Designing a nanobody against an Enterobacter helix-turn-helix transcriptional regulator

The target, which may be one domain of the regulator: MSLVVLTKNNFLRLALHSIYDELDLKENTCVIDTESFSALIDILYEIYTRDLVSFRRVLLLGGDDIGSKILFPLNVISLDSPLTVLKNQMYTGYSLKTVLERIHECRRLVALTDGERLFAQYYSSRNSIKNIARRIGLSEKTVYHQTASAAAKLNLRSGKEFLLFLDREFSNNPGR

The starting nanobody: EVQLVESGGGLVQAGGSLRLSCVASGIGADLDFMAWYRQPPGNERDWVATIALDLTFYADSVKGRFTVSRDNAKNTLYLQMNSLEPEDTATYYCWDITNRIWGQGTLVTVSS

Backbone model:
């Protein structure tokens, strides 16, 4: 039985290995620290390139990052949780299939309208808001309102977070 | 249940090409999340390539030489292998990521 922790925080990695050994978990487990990744595509890259596709249980840890919010309704366990809470959460988790499907849904912008996805395509192609508004025949004010609506559908706090998500996820991430 | 059957393996000279096929059948079969693995003689199974919806990923050792693709109408996953090297000698397996099912494998031997 093995544990893999996808995190840039070595202290967290050590703590989770200690907990895993203590709890006698019977399944190959992958723990994903969403704060360690600026884009969901980087999580997919780690899963597919590290041969983690055989793991049966996936736990999500995070905080206030875009990844923690956009993956809703999947439960992302707070990195600030007390040890007792974290230990209890180690018996929970998702199949790899569930997590992969959710990440891909987020990246395909399934929750958005066709117009919001079109905006996302233009923005990810490095068009300015002004140019996008002109291309789709709307005012810049109306386009900004659309970004706020899109953000709400993705469980993000603001149109600015939505734009940051698009920039991190699509603008500089060539096909891997 | 889903079943995967690989074919297209064989003996090929270094520098040559082969195309492997993996036919998926059964209720629930689809090709949305699929991978190719290989097991060299006497070694562990290694990841080769993944196709996940509109994304593809490749191991560094095969990048630029191998191409994963699929034909949904035929329920078939492909691995086009070009510029083959003796180090590519292995049994090649397709893997259905979501259903967690392996194929039986097809042997590829690349001779010098």
């Amino acid at each position: 039985m093995s544990l893999v922790v996808l995190t840039k925080n070595n202290f967290l990695r050590l703590a989770l290995h200690s907990i895993y050994d203590e709890l006698d978990l019977k399944e190959n487990t992958c723990v994903i620290d969403t704060e360690s990744f600026s884009a969901l595509i980087d999580i997919l890259y780690e899963i597919y390139t590290r041969d983690l596709v055989s793991f049966r249980r996936v736990l999500l840890l995070g905080g206030d990052d875009i990844g923690s919010k956009i993956l809703f309704p999947l439960n992302v366990i707070s990195l600030d949780s007390p040890l007792t809470v974290l230990k209890n959460q180690m018996y929970t988790g998702y199949s790899l299939k569930t997590v992969l499907e959710r990440i891909h849904e987020c990246r395909r912008l399934v929750a958005l309208t066709d117009g919001e996805r079109l905006f996302a395509q233009y923005y990810s192609s490095r068009n300015s808001i002004k140019n996008i508004a002109r291309r789709i025949g709307l005012s810049e004010k109306t386009v900004y309102h659309q970004t706020a609506s899109a953000a709400a559908k993705l469980n993000l706090r603001s149109g600015k977070e939505f734009l940051l998500f698009l920039d991190r996820e699509f603008s500089n991430n060539p096909g891997r | 249940e889903v079943q995967l059957v690989e074919s297209g393996g064989g003996l090929v000279q270094a520098g040559g090409s082969l195309r492997l096929s993996c036919v998926a059948s059964g209720i629930g079969a689809d090709l949305d999340f699929m991978a190719w693995y290989r097991q060299p003689p006497g070694n562990e199974r290694d990841w080769v390539a993944t196709i996940a919806l509109d994304l593809t990923f490749y191991a560094d050792s095969v990048k630029g030489r191998f191409t994963v693709s699929r034909d949904n109408a035929k329920n078939t996953l492909y691995l086009q292998m070009n510029s083959l090297e003796p180090e590519d000698t292995a049994t090649y397996y397709c893997w259905d990521i979501t259903n967690r099912i392996w194929g039986q494998g097809t042997l590829v031997t690349v001779s010098s």

The site spans the target's helical residues Ile41, Leu44, Tyr45, Tyr48, Thr49, Lys97, Leu100, Glu101, His104, Arg107 and Arg108, plus loop residues Asp51, Val53, Ser54 and Arg56. Numbering is sequential along each chain and follows no antibody scheme. Every structure and binding effect described here is a computed prediction, never a measurement. All substitutions are in the binder, and each candidate is made from and compared with the current lead, initially the starting nanobody.

What does threonine 50 to lysine do in CDR2? Predicted affinity is much lower. The binder's Thr50 rests against the target's Tyr48, and with lysine there is no reliable model of the complex. A long, charged chain probably fits poorly where a compact one meets the ring.

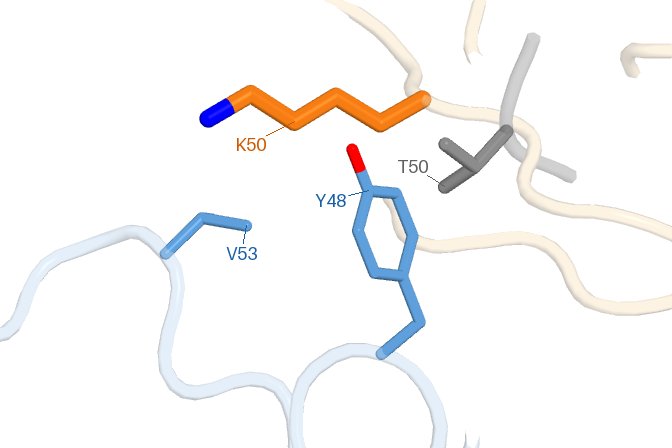
Threonine 50 to lysine near the target's Tyr48 and Val53, with the old side chain gray, the new one orange and target residues blue. Dashes in these pictures mark polar contacts in a single prediction; the text follows the consensus of the predictions, so the two can differ.

How do leucine 53 to methionine and threonine 56 to isoleucine fare in CDR2? The predicted effect is negative. Methionine keeps leucine's contact with the target's His104, and position 56 has no lasting target contact either way, so the contacts leave this unexplained.

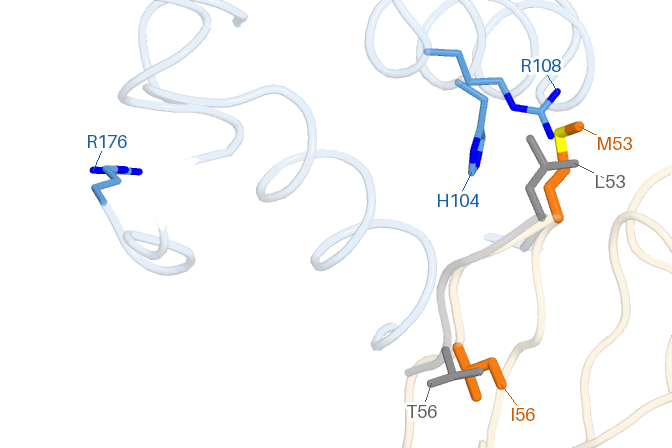
Leucine 53 to methionine and threonine 56 to isoleucine, with the target's His104 and Arg108.

What follows from phenylalanine 57 to glutamate, also in CDR2? A large predicted loss follows. The binder's Phe57 lies against the target's Ile41, Leu44, Tyr45 and Tyr48, whereas the glutamate candidate finds no dependable placement. Burying a carboxylate in this hydrophobic patch is likely costly.

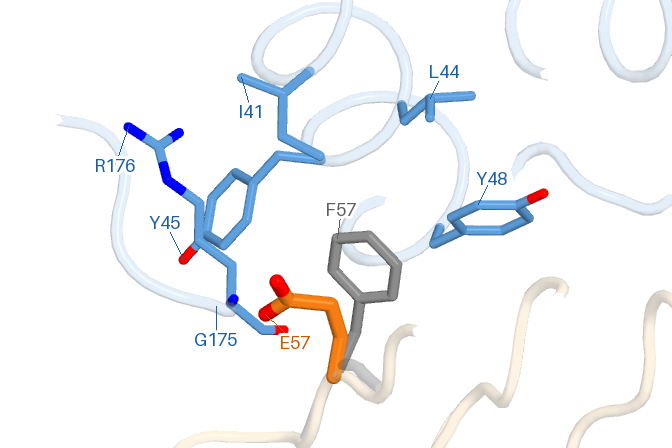
Phenylalanine 57 to glutamate, laid onto the earlier pose beside the target's Ile41, Leu44, Tyr45 and Tyr48.

And phenylalanine 57 to histidine? Predicted affinity falls sharply, and the binding geometry is uncertain. Histidine is aromatic but smaller and more polar, which suggests that the patch needs a nonpolar surface more than just a ring.

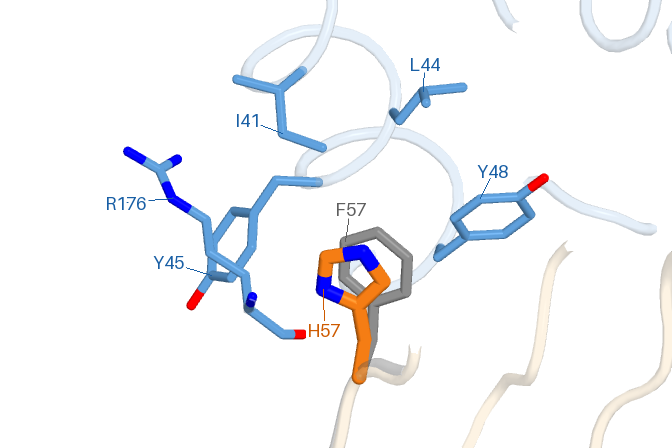
Phenylalanine 57 to histidine, laid onto the earlier pose beside the target's Ile41, Leu44, Tyr45 and Tyr48.

What about leucine 55 to arginine in CDR2 with arginine 100 to lysine in CDR3? The predicted effect is strongly negative, with no trustworthy pose. In the current lead, Leu55 grazes the target's Ile41, Leu44, His104 and Arg107, while Arg100 hydrogen-bonds to the target's backbone at Val53, Ser54 and Phe55. The new arginine may be repelled by the target's Arg107, and lysine may not sustain those bonds.

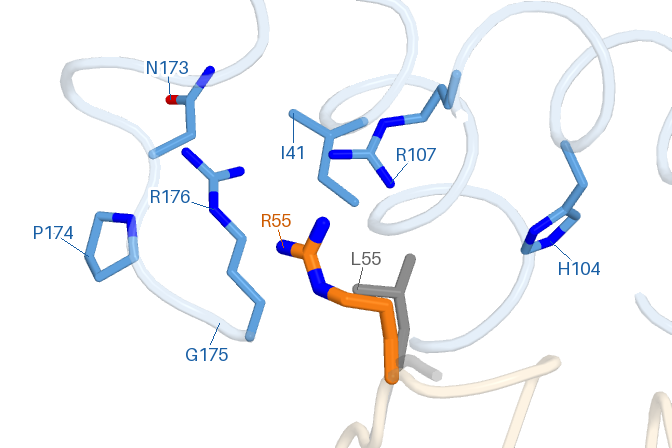
Leucine 55 to arginine, laid onto the earlier pose near the target's Ile41, His104 and Arg107.

How does leucine 53 to glutamine combine with arginine 100 to lysine? The result is a predicted loss. Glutamine trades leucine's contact with the target's His104 for one with Arg108. Lysine, with fewer hydrogen-bond donors than arginine, keeps no steady hold on the target's loop. Either change could be responsible.

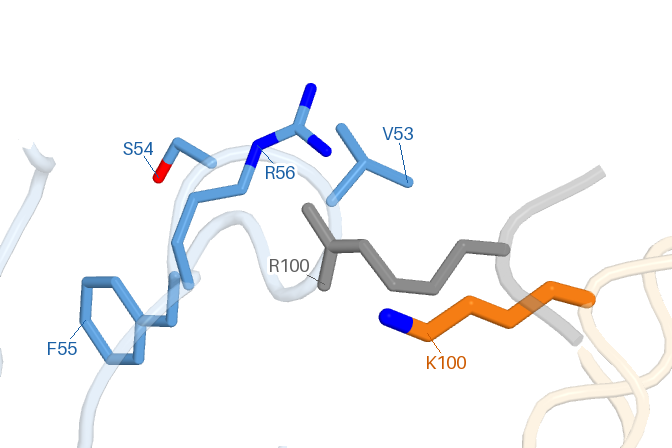
Arginine 100 to lysine, with the target's Val53, Ser54, Phe55 and Arg56.

What comes of threonine 98 to glutamate and arginine 100 to asparagine, both in CDR3? Predicted affinity drops a long way, and the complex cannot be placed reliably. The binder's Thr98 normally touches the target's Lys97. Glutamate could attract that lysine but be repelled by the target's Glu101, and asparagine may be too short to reach the loop backbone.

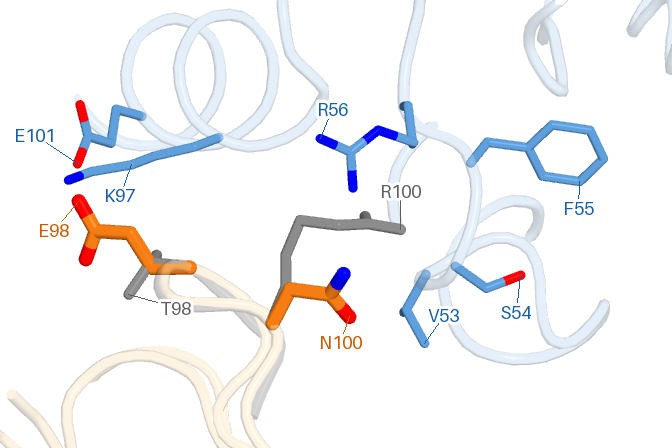
Threonine 98 to glutamate and arginine 100 to asparagine, laid onto the earlier pose by the target's Val53, Arg56, Lys97 and Glu101.

How does the site respond to leucine 53 to tryptophan with leucine 55 to tryptophan? The predicted loss is large. Both leucines lie near the target's His104, and their replacement leaves no convincing bound arrangement. Two bulky rings may crowd this stretch, though neither is tested alone.

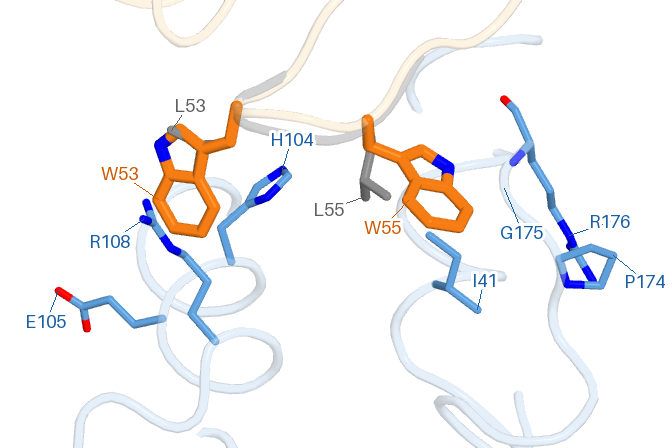
Leucine 53 to tryptophan and leucine 55 to tryptophan, laid onto the earlier pose near the target's Ile41, His104 and Arg108.

What happens with leucine 55 to methionine and, in CDR3, isoleucine 97 to valine? Predicted affinity is far lower, and the pose is unresolved. The binder's Ile97 touches the target's Tyr48 and Val53, and the shorter valine may leave a gap there. Methionine could also disturb leucine's light fit near the target's Ile41.

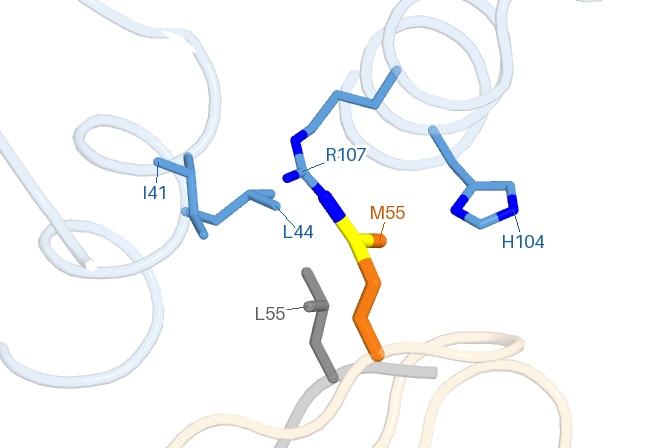
Leucine 55 to methionine, with the target's Ile41, Leu44, His104 and Arg107.

What is the effect of phenylalanine 33 to methionine in CDR1 with tryptophan 95 to phenylalanine in CDR3? Predicted affinity is higher. Phenylalanine at 33 meets the target's His104, whereas methionine reaches Leu100 and Glu101. At 95, the smaller ring keeps the contact with the target's Val53. A flexible chain and a trimmer ring may settle better, but the credit cannot be divided. Both carry forward in the current lead.

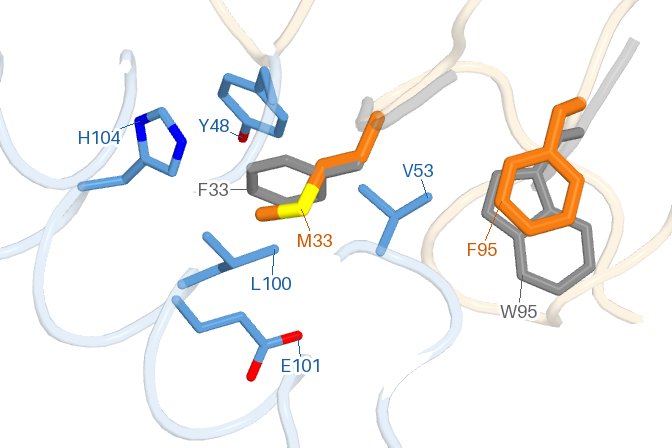
Phenylalanine 33 to methionine and tryptophan 95 to phenylalanine, with the target's Val53, Leu100, Glu101 and His104.

Where do threonine 50 to methionine and isoleucine 97 to leucine take the design? They bring a large predicted loss and no dependable complex. Both original residues touch the target's Tyr48 and branch close to the backbone. Their replacements are nonpolar but shaped differently, so fit around that tyrosine may matter.

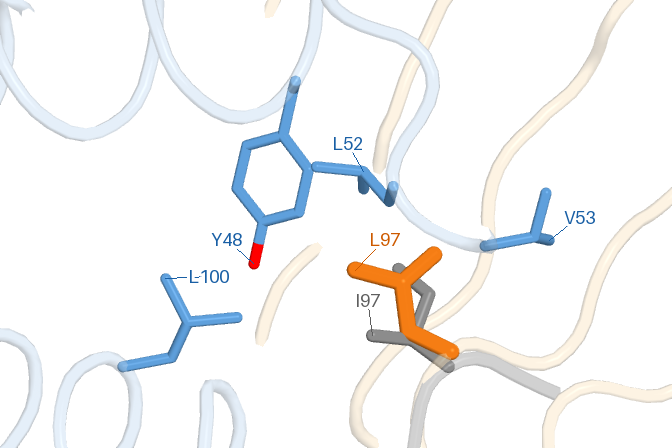
Isoleucine 97 to leucine, with the target's Tyr48, Val53 and Leu100.

What does isoleucine 97 to threonine do alone? The predicted effect is strongly negative, and the binder's placement becomes uncertain. Threonine keeps the branch but is shorter and polar, so it probably cannot replace isoleucine's hydrophobic contact with the target's Tyr48 and Val53.

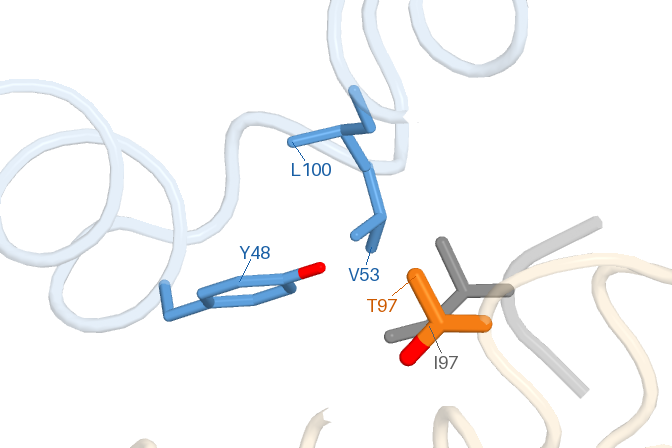
Isoleucine 97 to threonine, with the target's Tyr48, Val53 and Leu100.

How about alanine 52 to lysine in CDR2 with threonine 98 to leucine? Predicted affinity is much lower, with no credible pose. The binder's Ala52 just brushes the target's Tyr48 and His104, where lysine may lack room. Leucine also changes the surface facing the target's Lys97, so the cause stays open.

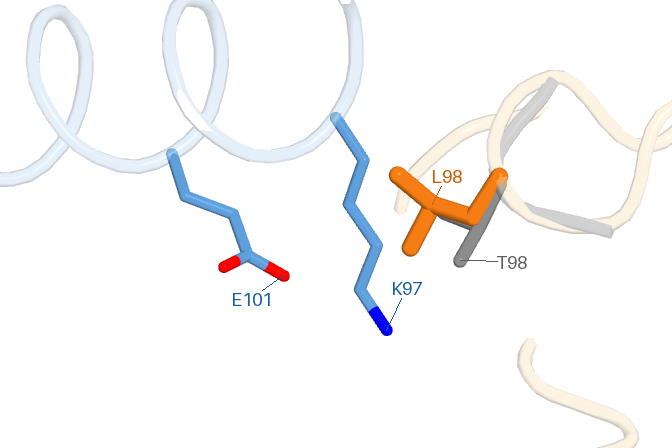
Threonine 98 to leucine, laid onto the earlier pose by the target's Lys97 and Glu101.

What does leucine 53 to tyrosine bring? It brings a predicted gain. Tyrosine keeps the contact with the target's His104 and adds Arg108. Its ring plausibly suits the flat faces of histidine and arginine, spanning both where leucine, methionine and glutamine each meet only one. Tyr53 joins the current lead.

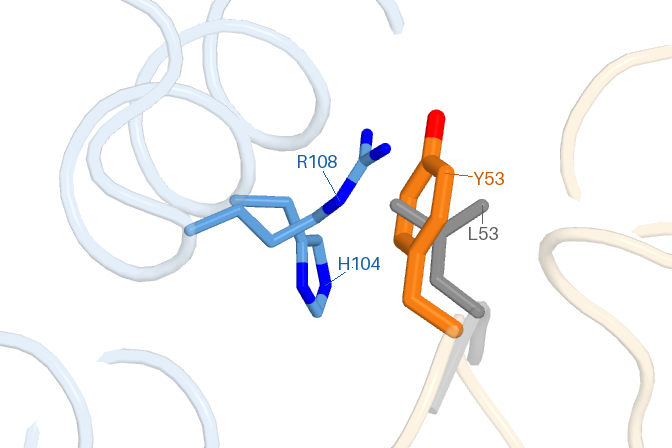
Leucine 53 to tyrosine, with the target's His104 and Arg108.

What results from leucine 55 to tryptophan with phenylalanine 95 to tryptophan? The predicted loss is large. In the current lead, Leu55 contacts the target's Ile41 and Arg107, while tryptophan there gives up Ile41 and reaches Arg176. The binder's Trp95 still meets the target's Val53. Elsewhere, the binder's Tyr37 loses its hydrogen bond to the target's Asp51, and the binder's Ile97 and Arg100 lose contact with the target's Val53 and Ser54, respectively. The added bulk may shift the whole binder.

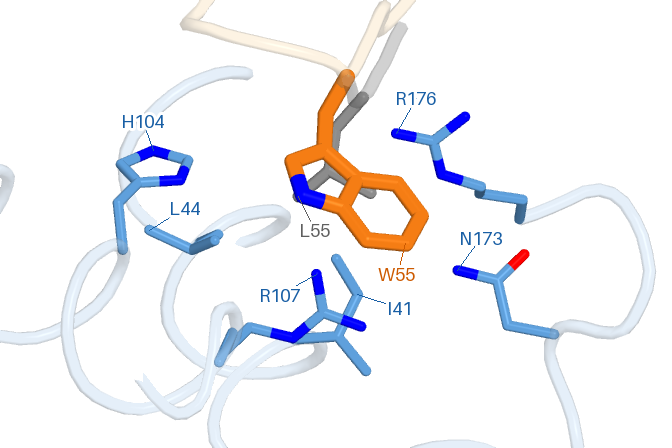
Leucine 55 to tryptophan, with the target's Ile41, Arg107 and Arg176.

How do threonine 50 to lysine and phenylalanine 57 to valine work together? Predicted affinity falls steeply, and no reliable pose emerges. Both original residues touch the target's Tyr48. Valine may underfill the hydrophobic patch, but this lysine alone already gives a large predicted loss, so little can be concluded about valine.

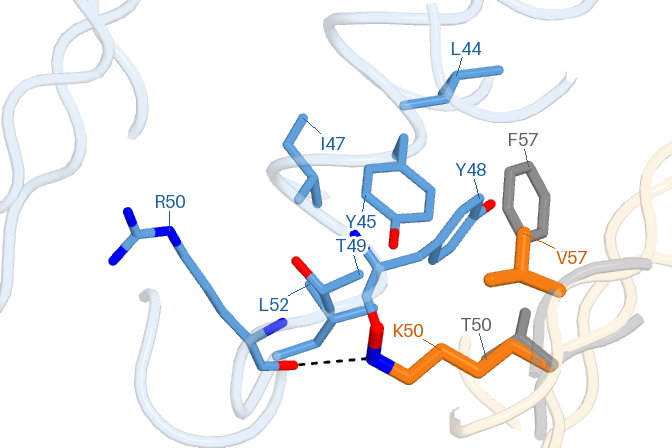
Threonine 50 to lysine and phenylalanine 57 to valine, with the target's Leu44, Tyr45 and Tyr48.

What about tyrosine 53 to threonine with threonine 98 to tyrosine? Predicted affinity is lower. Threonine at 53 only skims the target's His104 and Arg108, while tyrosine at 98 adds the target's Leu100 and Glu101 to its contact with Lys97. The binder's Met33 shifts from the target's Leu100 to His104, and its Leu55 leaves the target's Ile41. The contacts gained apparently fail to offset those lost.

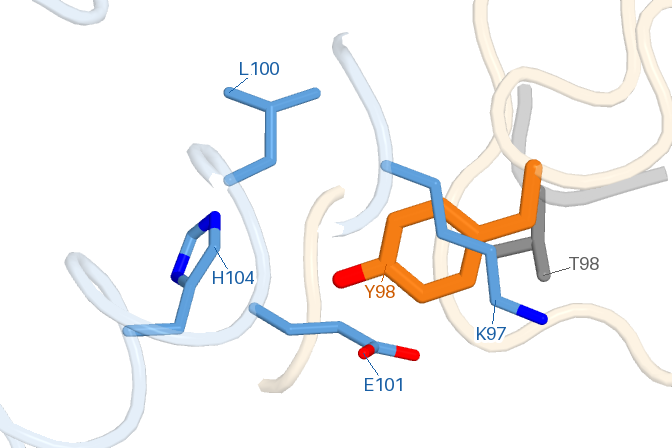
Threonine 98 to tyrosine, with the target's Lys97, Leu100, Glu101 and His104.

What follows from phenylalanine 57 to methionine with arginine 100 to glutamate? The predicted effect is positive. Methionine keeps the contacts with the target's Ile41, Leu44, Tyr45 and Tyr48, so a ring appears unnecessary. Glutamate gives up arginine's backbone hydrogen bonds and only grazes the target's Arg56 and Lys97, but it removes a like charge beside Arg56, which may help.

The framework adjusts too. The binder's Arg45 forms a salt bridge with the target's Asp51 as its Tyr37 loses the hydrogen bond there, and its Trp47 reaches the target's Tyr45. The target's Val53 gains contact with the binder's Tyr37 and loses it with Ile97. Neither substitution is isolated, and both carry forward.

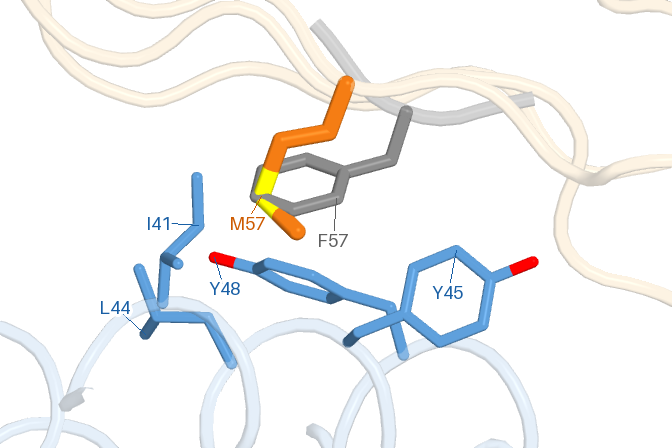
Phenylalanine 57 to methionine, with the target's Ile41, Leu44, Tyr45 and Tyr48.

This candidate is the best overall, carrying Met33, Tyr53, Met57, Phe95 and Glu100. Its modelled interface is confident, and its predicted affinity is far higher than the starting nanobody's.

The final sequence: EVQLVESGGGLVQAGGSLRLSCVASGIGADLDMMAWYRQPPGNERDWVATIAYDLTMYADSVKGRFTVSRDNAKNTLYLQMNSLEPEDTATYYCFDITNEIWGQGTLVTVSS

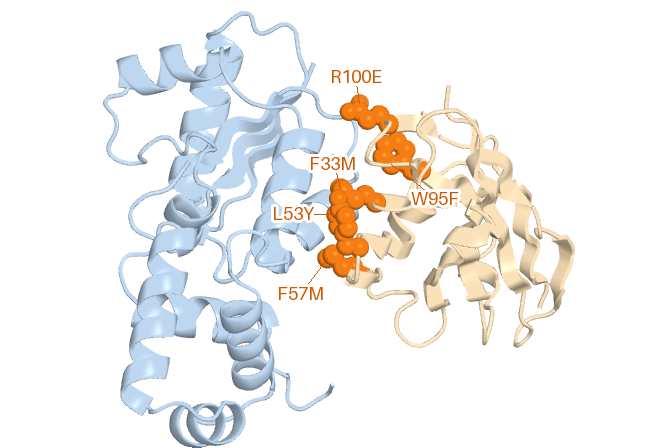
The whole final complex, with the target pale blue, the binder pale orange and side chains that differ from the start as orange spheres.

The predictions favor a close, largely nonpolar fit around the target's Tyr48. Binder position 57 suits a sizeable hydrophobic side chain, methionine or phenylalanine, that also covers the target's Ile41, Leu44 and Tyr45. The binder's Trp47, compact Thr50 and branched Ile97 complete the contact with that Tyr48.

Against the target's His104 and Arg108, the predictions favor tyrosine at binder position 53, with Ala52 and a flexible Met33 nearby. At the target's loop, the binder's Tyr37, Phe95 and Trp102 cover Val53, and its Arg45 pairs with Asp51. The binder's Asp60 and the backbone of its Thr98 add hydrogen bonds to the target's Tyr45 and Lys97, respectively. Glutamate at binder position 100 is favored in combination with Met57.

The clearest things to avoid, by these predictions, are lysine at binder position 50, glutamate or histidine at 57, and threonine at 97. Replacing the binder's Ala52, Leu55 or Thr98 also accompanies predicted losses, but always alongside another substitution, so the case for keeping them is less certain.